The surface covered by this binder was mostly beta sheet: an exposed strand edge beside a patch of aromatic side chains, with arginine and lysine around the rim. It belonged to the rRNA small subunit methyltransferase F RNA-binding PUA-like domain-containing protein of a Candidatus Aenigmatarchaeota archaeon.

The target sequence, possibly a single domain of that protein: MQVEEVGKERIEEIEKLIEKNYGCRIDLSVYRIFINKKGKIYLFNKVGLKNSLIRRASYIGLYFGKIKKNEKIQLSTEGSQIVGKSATKNIAILDEENLKRYMEGLTCFWKELINCEENNFVLIKNKNDYYGSGILRKNFIESLTPKGRRIMSEMKKI

The starting design, a 64-residue minibinder: MKEEIYFAIEDSSKKDEEKLKKAIEKLLEISDDAIKVIGIKKGDTVNFTIKTKDGVFDYKVNLN

Predicted starting complex, target first:
């Protein structure tokens, strides 16, 4: 699937989506940014060529998140780590048992919610770390990772 | 003009730098007019977007 580089105007729109959904201002203009037709956002930084994964790579990047309908944005694991440091909204704190359930793709339950909106994306937090996104339902959190493919959390042994 | 190469890993699958290096080198040999090459690795598959003066092309490589 093709990716297209986005300019300043589109970057500012993404920053506004982050502010609307997660309550923080993140300066994304420091990145080279590409988006595909599905709305997946990739952030790239220029790195020294000898430090790149590929000898000829000029930029190394990560999957940041996906633009959704109704002015929502779903963040990846890496995106949640970037945004979560400053986020003030839509944060769900999980205990260790429910973090394991989240990483396994199972329905999980929060320990605490911070300024969350029902039926919106929430950032999954445990202790000082972020693990990606879920959907907040009335009485549970829907894990957004593929079911049955996450048997163990790579983050921690409990 | 020297092409720009962008590379990102979307999931946490094990890196295979040697196979990836060979795939990129082969791609650049058959695509000598590339201005930008954007590779997105997901699992063992790399999806390339190749931008040239004449258009934008897709190329998919399996690293298995």
């Amino acid at each position: 699937m093709q990716v297209e580089e986005v300019g300043k105007e589109r970057i500012e729109e993404i920053e506004k989506l982050i502010e609307k959904n997660y309550g923080c201002r993140i300066d994304l203009s420091v990145y080279r940014i590409f988006i595909n037709k599905k709305g997946k956002i990739y952030l790239f930084n220029k790195v020294g060529l000898k430090n790149s994964l590929i000898r000829r790579a000029s930029y190394i990047g990560l999957y940041f998140g996906k633009i959704k309908k109704n002015e929502k944005i779903q963040l990846s694991t890496e995106g949640s780590q970037i945004v979560g440091k400053s986020a003030t909204k839509n944060i769900a704190i999980l205990d260790e048992e429910n973090l394991k359930r989240y990483m396994e793709g199972l329905t999980c339950f929060w320990k605490e919610l911070i300024n969350c909106e029902e039926n919106n994306f929430v950032l999954i937090k445990n202790k000082n770390d972020y693990y990606g996104s879920g959907i907040l339902r009335k009485n549970f959190i829907e894990s957004l990772t593929p079911k049955g493919r996450r048997i163990m959390s790579e983050m921690k042994k409990i | 003009m020297k092409e720009e190469i962008y590379f990102a890993i979307e999931d946490s699958s094990k890196k295979d730098e040697e196979k990836l290096k060979k795939a990129i080198e082969k791609l650049l040999e058959i695509s000598d007019d590339a201005i930008k090459v954007i590779g997105i690795k997901k699992g063992d598959t790399v999806n390339f977007t190749i931008k040239t003066k004449d258009g934008v092309f897709d190329y998919k490589v399996n690293l298995n």

All structures and binding effects described here were predicted by computer, and none was measured.

The binder's first strand paired with the target's strand edge through the backbones of binder residues I5 and F7. A script chose the substitutions, and each mutant was built on and compared with the best design so far.

The first mutant combined Y6F, S12E and S31A. Y6 had rested against target R32, F34, F44 and Y59 and hydrogen-bonded to R32, while neither serine had a lasting contact. The mutant was predicted to bind far better, and all three substitutions were kept. F6 had the same neighbors without the hydrogen bond, E12 sat near the like charge of target E78, and A31 had no steady partner. Phenylalanine may have suited the largely nonpolar patch better, though its effect was not isolated.

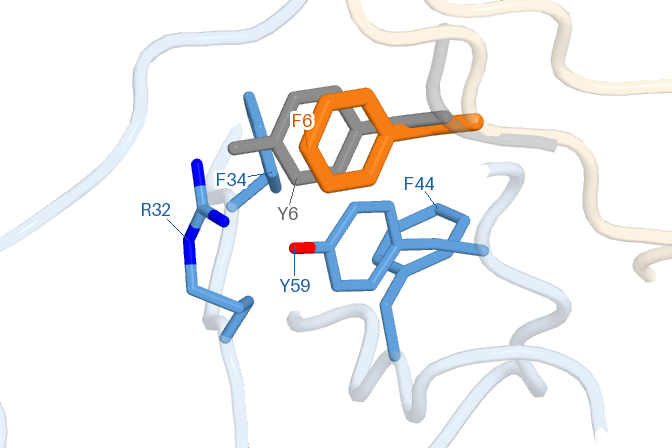
Y6F among target R32, F34, F44 and Y59, with the old side chain gray, the new one orange and target residues blue. Dashes in these pictures mark polar contacts in a single prediction; the text follows the consensus of the predictions, so the two can differ.

Next came K36M, on the second strand, where the lysine had formed a salt bridge with target E5 while lying near the positive target R32. This was expected to reduce affinity sharply, and it was dropped. The methionine leaned on target V3 and F34, the binder shifted, and its E3 lost a salt bridge to target R56. The new nonpolar contact apparently did not pay for the rearrangement in this sequence.

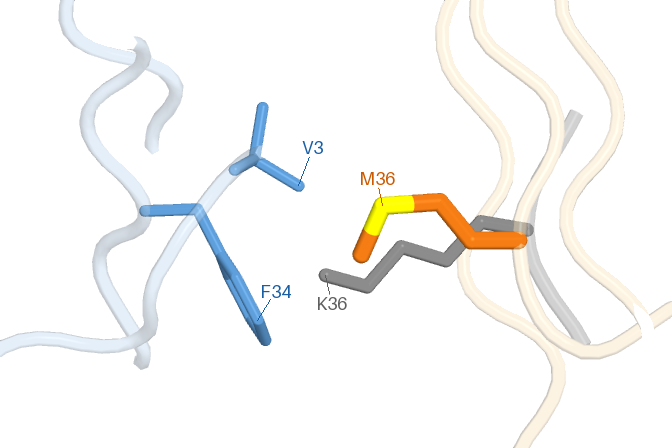
K36M with target V3 and F34, the old binder overlaid on the new pose.

E4D and F6M shortened the glutamate that reached target R32 and Y59 and replaced the ring in the aromatic patch. By the model, this mutant was far less likely to bind, so it was set aside. It had no reliable placement on the target. A shorter reach to the arginine or the loss of flat ring packing could have been responsible.

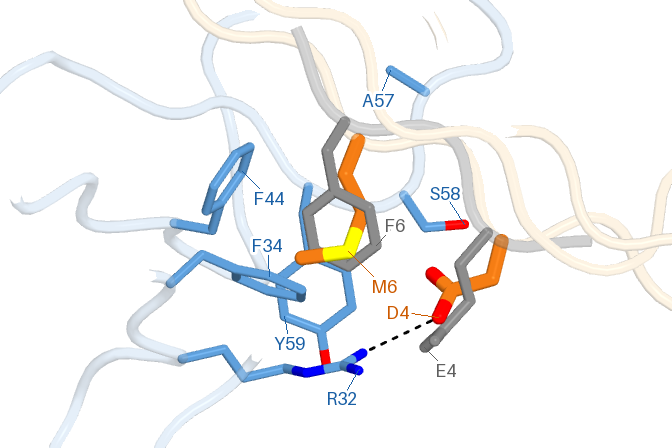
F6M and E4D with target R32, F34, F44, A57, S58 and Y59.

On the fourth strand, D58N neutralized an aspartate that touched target Q2 and hydrogen-bonded to its backbone. The substitution was expected to enhance affinity and was carried forward. Asparagine kept both interactions, while binder I5 gained a backbone bond to target A57 and binder D11 settled against target Y63 and P146. Some packing on target I54 was lost. A neutral amide may have been cheaper to shield from water than a charge.

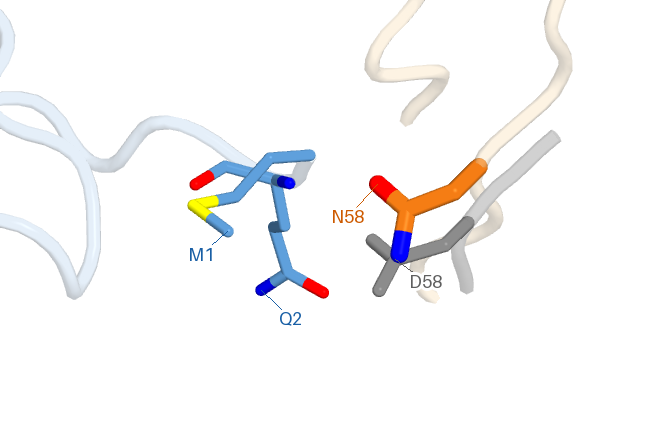
D58N beside target M1 and Q2.

K36M was then tried with N58 in place, again removing the lysine paired with target E5. The mutant was predicted to bind far worse and was discarded. The model could not place it with confidence, leaving the lost salt bridge as only a possible cause.

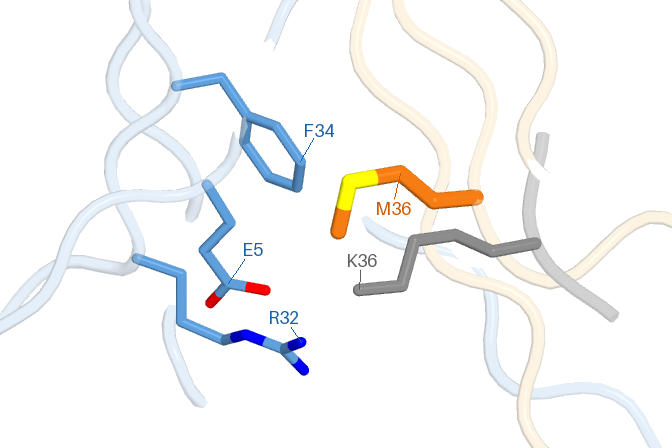
K36M with target E5, R32 and F34, the mutant overlaid on the earlier design's pose.

E4D, I5V and A8L all fell on the first strand. E4 had engaged target R32 and Y59, I5 had touched target R56 while pairing with the strand edge, and A8 had nestled against target F44 and G61. A large drop in predicted affinity ruled the set out. No dependable complex emerged. Leucine may have crowded the alanine's space, but the other substitutions could also have hurt.

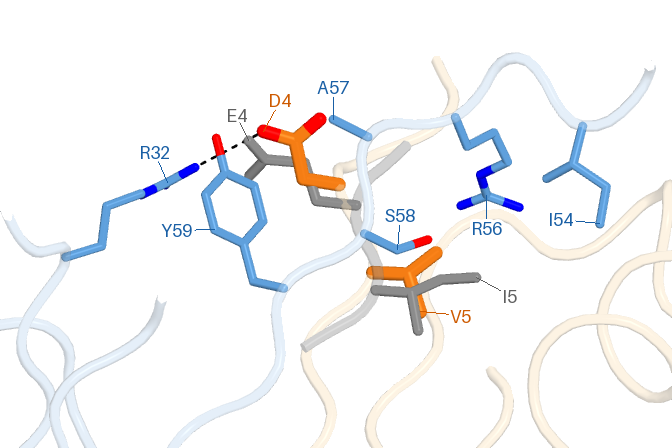
I5V and E4D with target R32, I54, R56, A57, S58 and Y59.

I9V trimmed a side chain that only grazed target G61 and Y63. Predicted binding was essentially unchanged, and I9 stayed. Valine grazed the same residues, which suggested that the extra carbon did little for the interface.

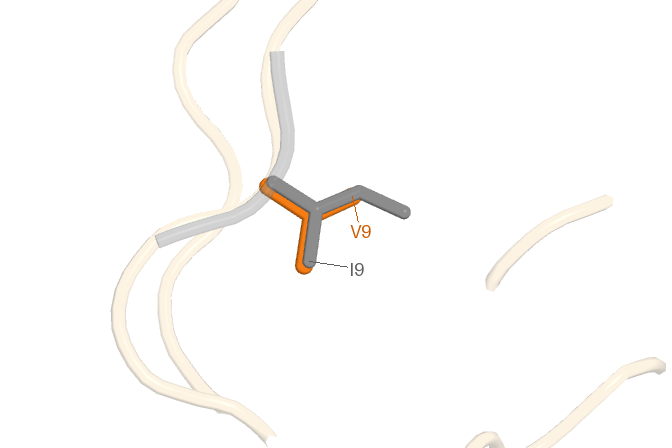
I9V, with no target residue near enough to be drawn.

A8T was paired with N58K, altering the alanine against target F44 and G61 and the asparagine bonded to target Q2. Binding became much less likely, by the model, and neither was kept. Threonine added hydrogen bonds to the backbone of target G61 and L62, while lysine still touched target Q2 but lost the bond. That loss, or a larger, polar group in a snug spot, may have outweighed the new bonds.

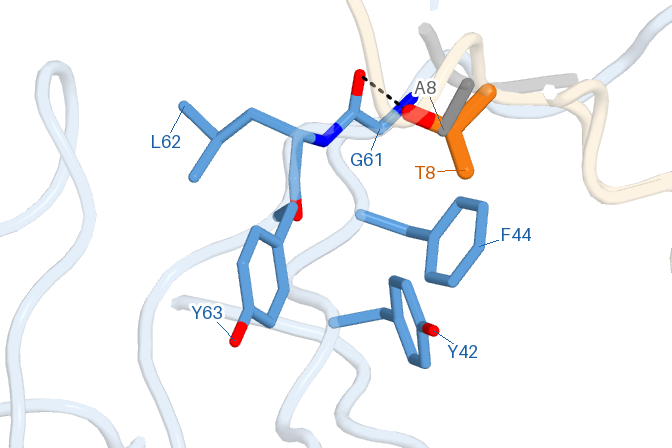
A8T with target Y42, F44, G61, L62 and Y63.

E3W, I5F and E10W put aromatic rings along the first strand. E3 and I5 had contacted target R56 and A57, and E10 had made a salt bridge to target K40, a hydrogen bond to Y42 and a contact with Y63. The mutant was predicted to bind much worse and was rejected. It found no convincing position, perhaps because bulky rings disturbed the strand pairing while salt bridges were removed.

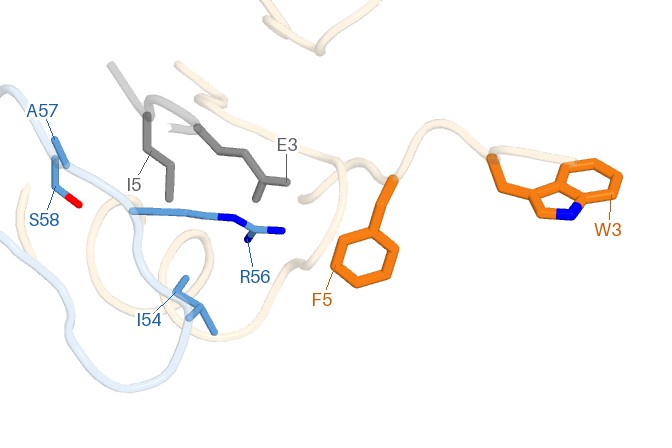
I5F and E3W with target I54, R56, A57 and S58, the mutant overlaid on the earlier design's pose.

E4K and E10D changed the glutamates paired with target R32 and K40, respectively. Together they were expected to reduce affinity greatly, so both glutamates stayed. D10 preserved the contacts of E10, whereas K4 held on to nothing. Reversing a charge beside an arginine was the likelier culprit, although it was not tested alone.

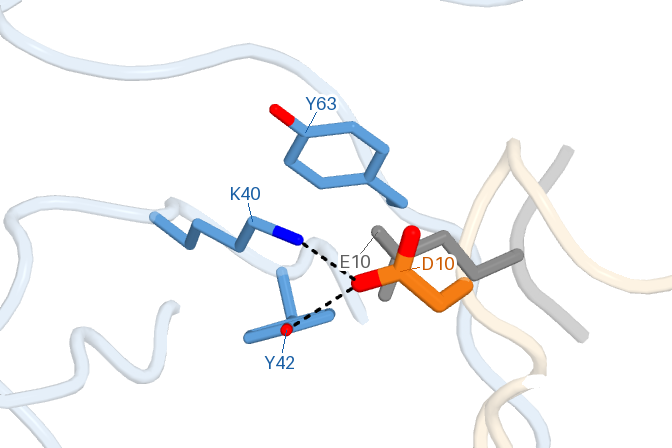
E10D with target K40, Y42 and Y63.

F6W enlarged the ring in the aromatic patch, and the accompanying S13I replaced a loop serine that brushed target R149. The model made this mutant far less likely to bind, and it was dropped. The binder took a different position, in which neither new residue kept contact. Tryptophan may have been too large for the original site.

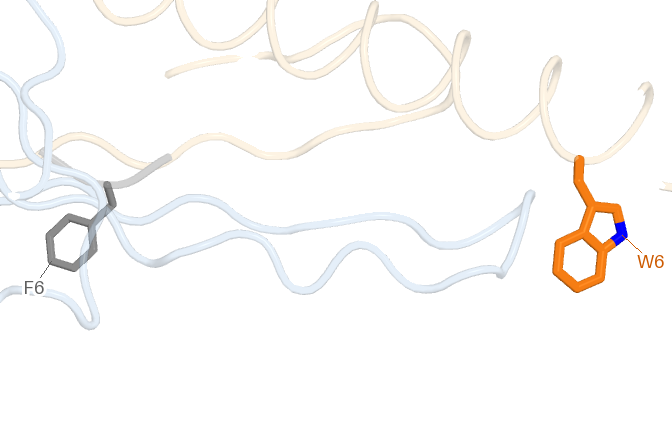
F6W, with the old binder overlaid on the new pose and no target residue near enough to be drawn.

F6M, this time alone, removed the ring lying against target R32, F34, F44 and Y59. Predicted binding was far worse, and F6 remained. Methionine touched the same residues, though binder E4 and A31 lost hydrogen bonds to the target. A flexible chain probably fitted these neighbors less well than a rigid, flat ring.

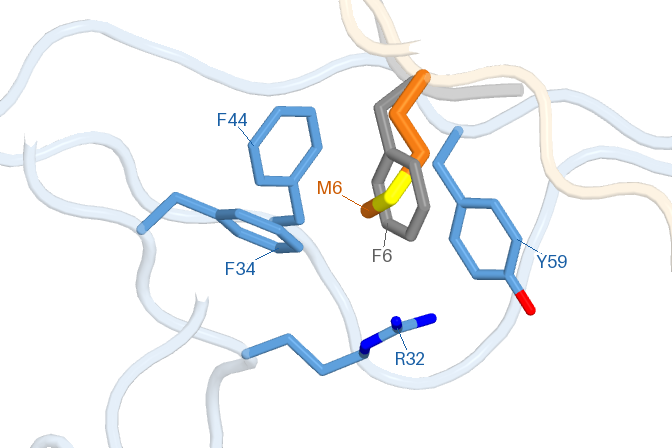
F6M among target R32, F34, F44 and Y59.

M1E changed the binder's first residue, which had no persistent contact with the target. It was expected to reduce affinity steeply and was not adopted. The model gave no trustworthy complex, and the contacts did not explain why.

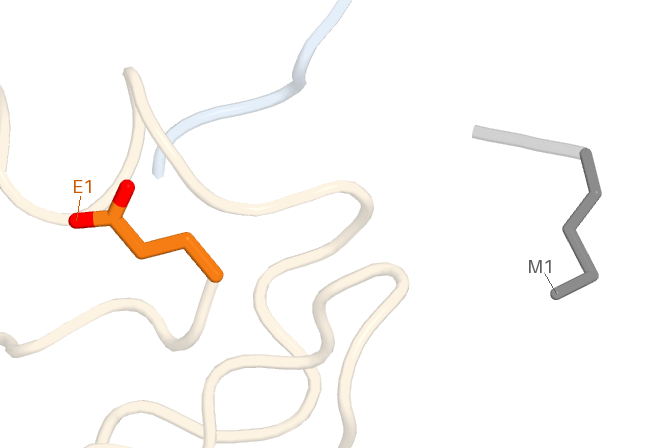
M1E, with the mutant overlaid on the earlier design's pose and no target residue near enough to be drawn.

Another mutant carried D11R, I38M and D44E. D11 had touched target Y63 and P146 near the negative E78, I38 had lain against target V3 and F34, and D44 had no regular partner. It was predicted to bind far worse and was abandoned. Its placement was uncertain, so any gain from offering target E78 a positive charge could not be separated from possible damage to packing.

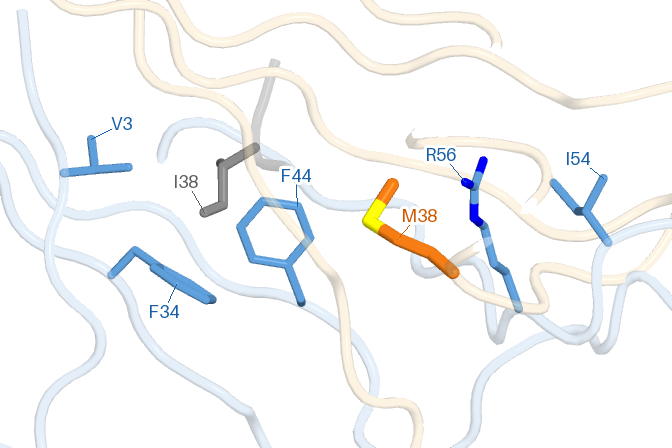
I38M with target V3, F34, F44, I54 and R56, the mutant overlaid on the earlier design's pose.

K26L and K36M replaced a helix lysine with no stable target contact and the lysine paired with target E5. This mutant was predicted to bind better and became the best design so far. M36 rested on target F34 and binder N58 gained contact with target M1, while L26 stayed out of the interface. Because K36M alone had fared badly on the same design, K26L made the difference, perhaps by steadying the binder's own fold.

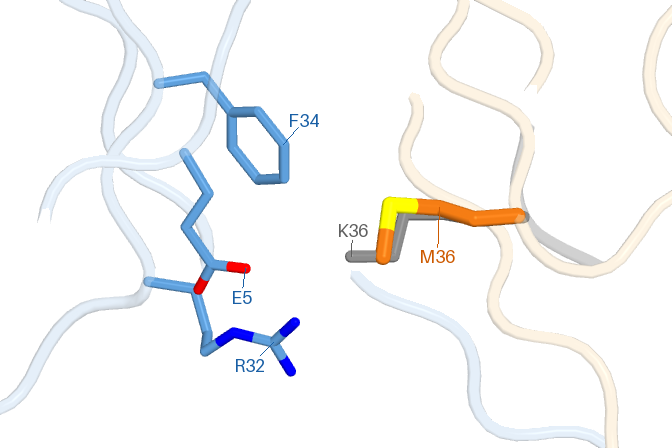
K36M with target E5, R32 and F34.

E10I, S13G and N58I removed polar side chains. E10 had engaged target K40, Y42 and Y63, S13 had reached target G148 and R149, and N58 had touched target M1 and Q2. By the model, binding was far less likely, and the set was discarded. The binder sat differently, with I10 against target R56 and A57 and the other new residues out of contact. Polar anchors had probably helped to fix the earlier alignment.

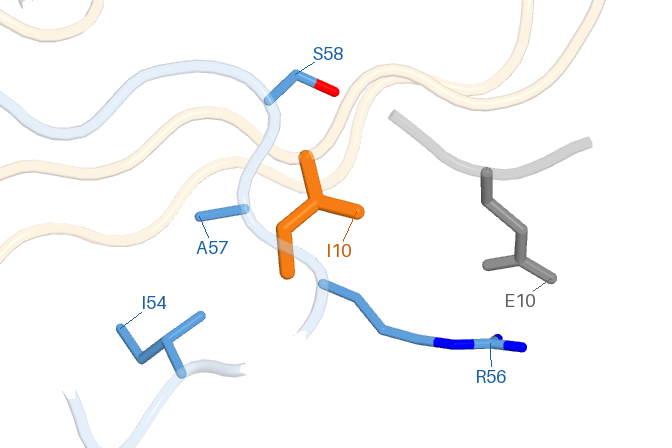
E10I with target I54, R56, A57 and S58, the old binder overlaid on the new pose.

E3F, I38V and N58Y changed a glutamate that by then only skimmed target R56 and A57, the isoleucine on target V3 and F34, and the asparagine on target M1 and Q2. Affinity was expected to fall sharply, and none was kept. F3 leaned on target R56, V38 retained its neighbors, and Y58 bonded to the backbone of target M1. Binder I5 lost its contact with target R56, but the contacts gave no clear reason for so large a drop.

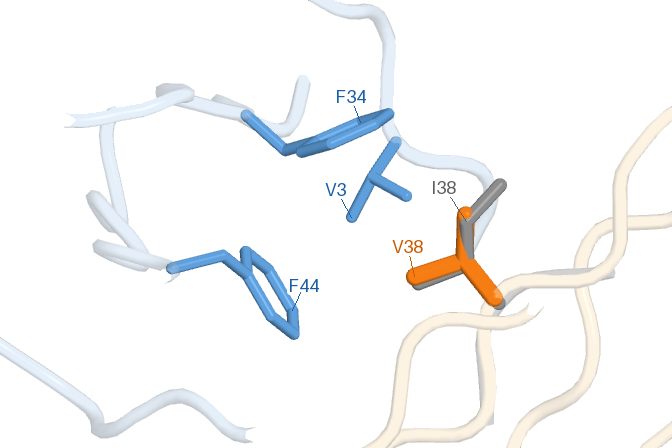
I38V with target V3, F34 and F44.

The best design overall carried Y6F, S12E, K26L, S31A, K36M and D58N. It had a confidently modelled interface and was predicted to bind far better than the start.

Its sequence: MKEEIFFAIEDESKKDEEKLKKAIELLLEIADDAIMVIGIKKGDTVNFTIKTKDGVFNYKVNLN

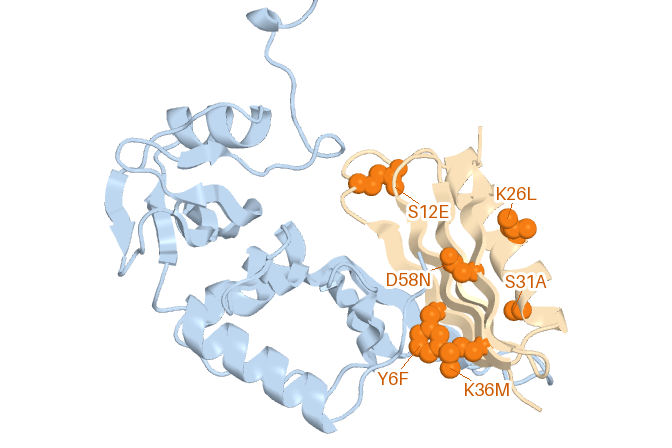
The whole final complex, with the target pale blue, the binder pale orange and the side chains that differ from the start as orange spheres.

For this target, the predictions favored a strand paired with target A57, Y59 and G61 through the backbone of binder positions 5 and 7. Along it, they preferred phenylalanine at 6 for the aromatic patch. Less certainly, since these positions changed only in combinations, they favored a small alanine at 8 and glutamates at 4 and 10 facing target R32 and K40. Beside the strand, binder I38 covered target V3 and F34, and a neutral asparagine at 58 suited the target's N-terminus.

The predictions argued against methionine at binder position 6, and against combinations that crowded the first strand or stripped its acidic anchors. Methionine at 36 was favored only alongside leucine at 26, so a residue away from the interface could decide whether an interface substitution paid off.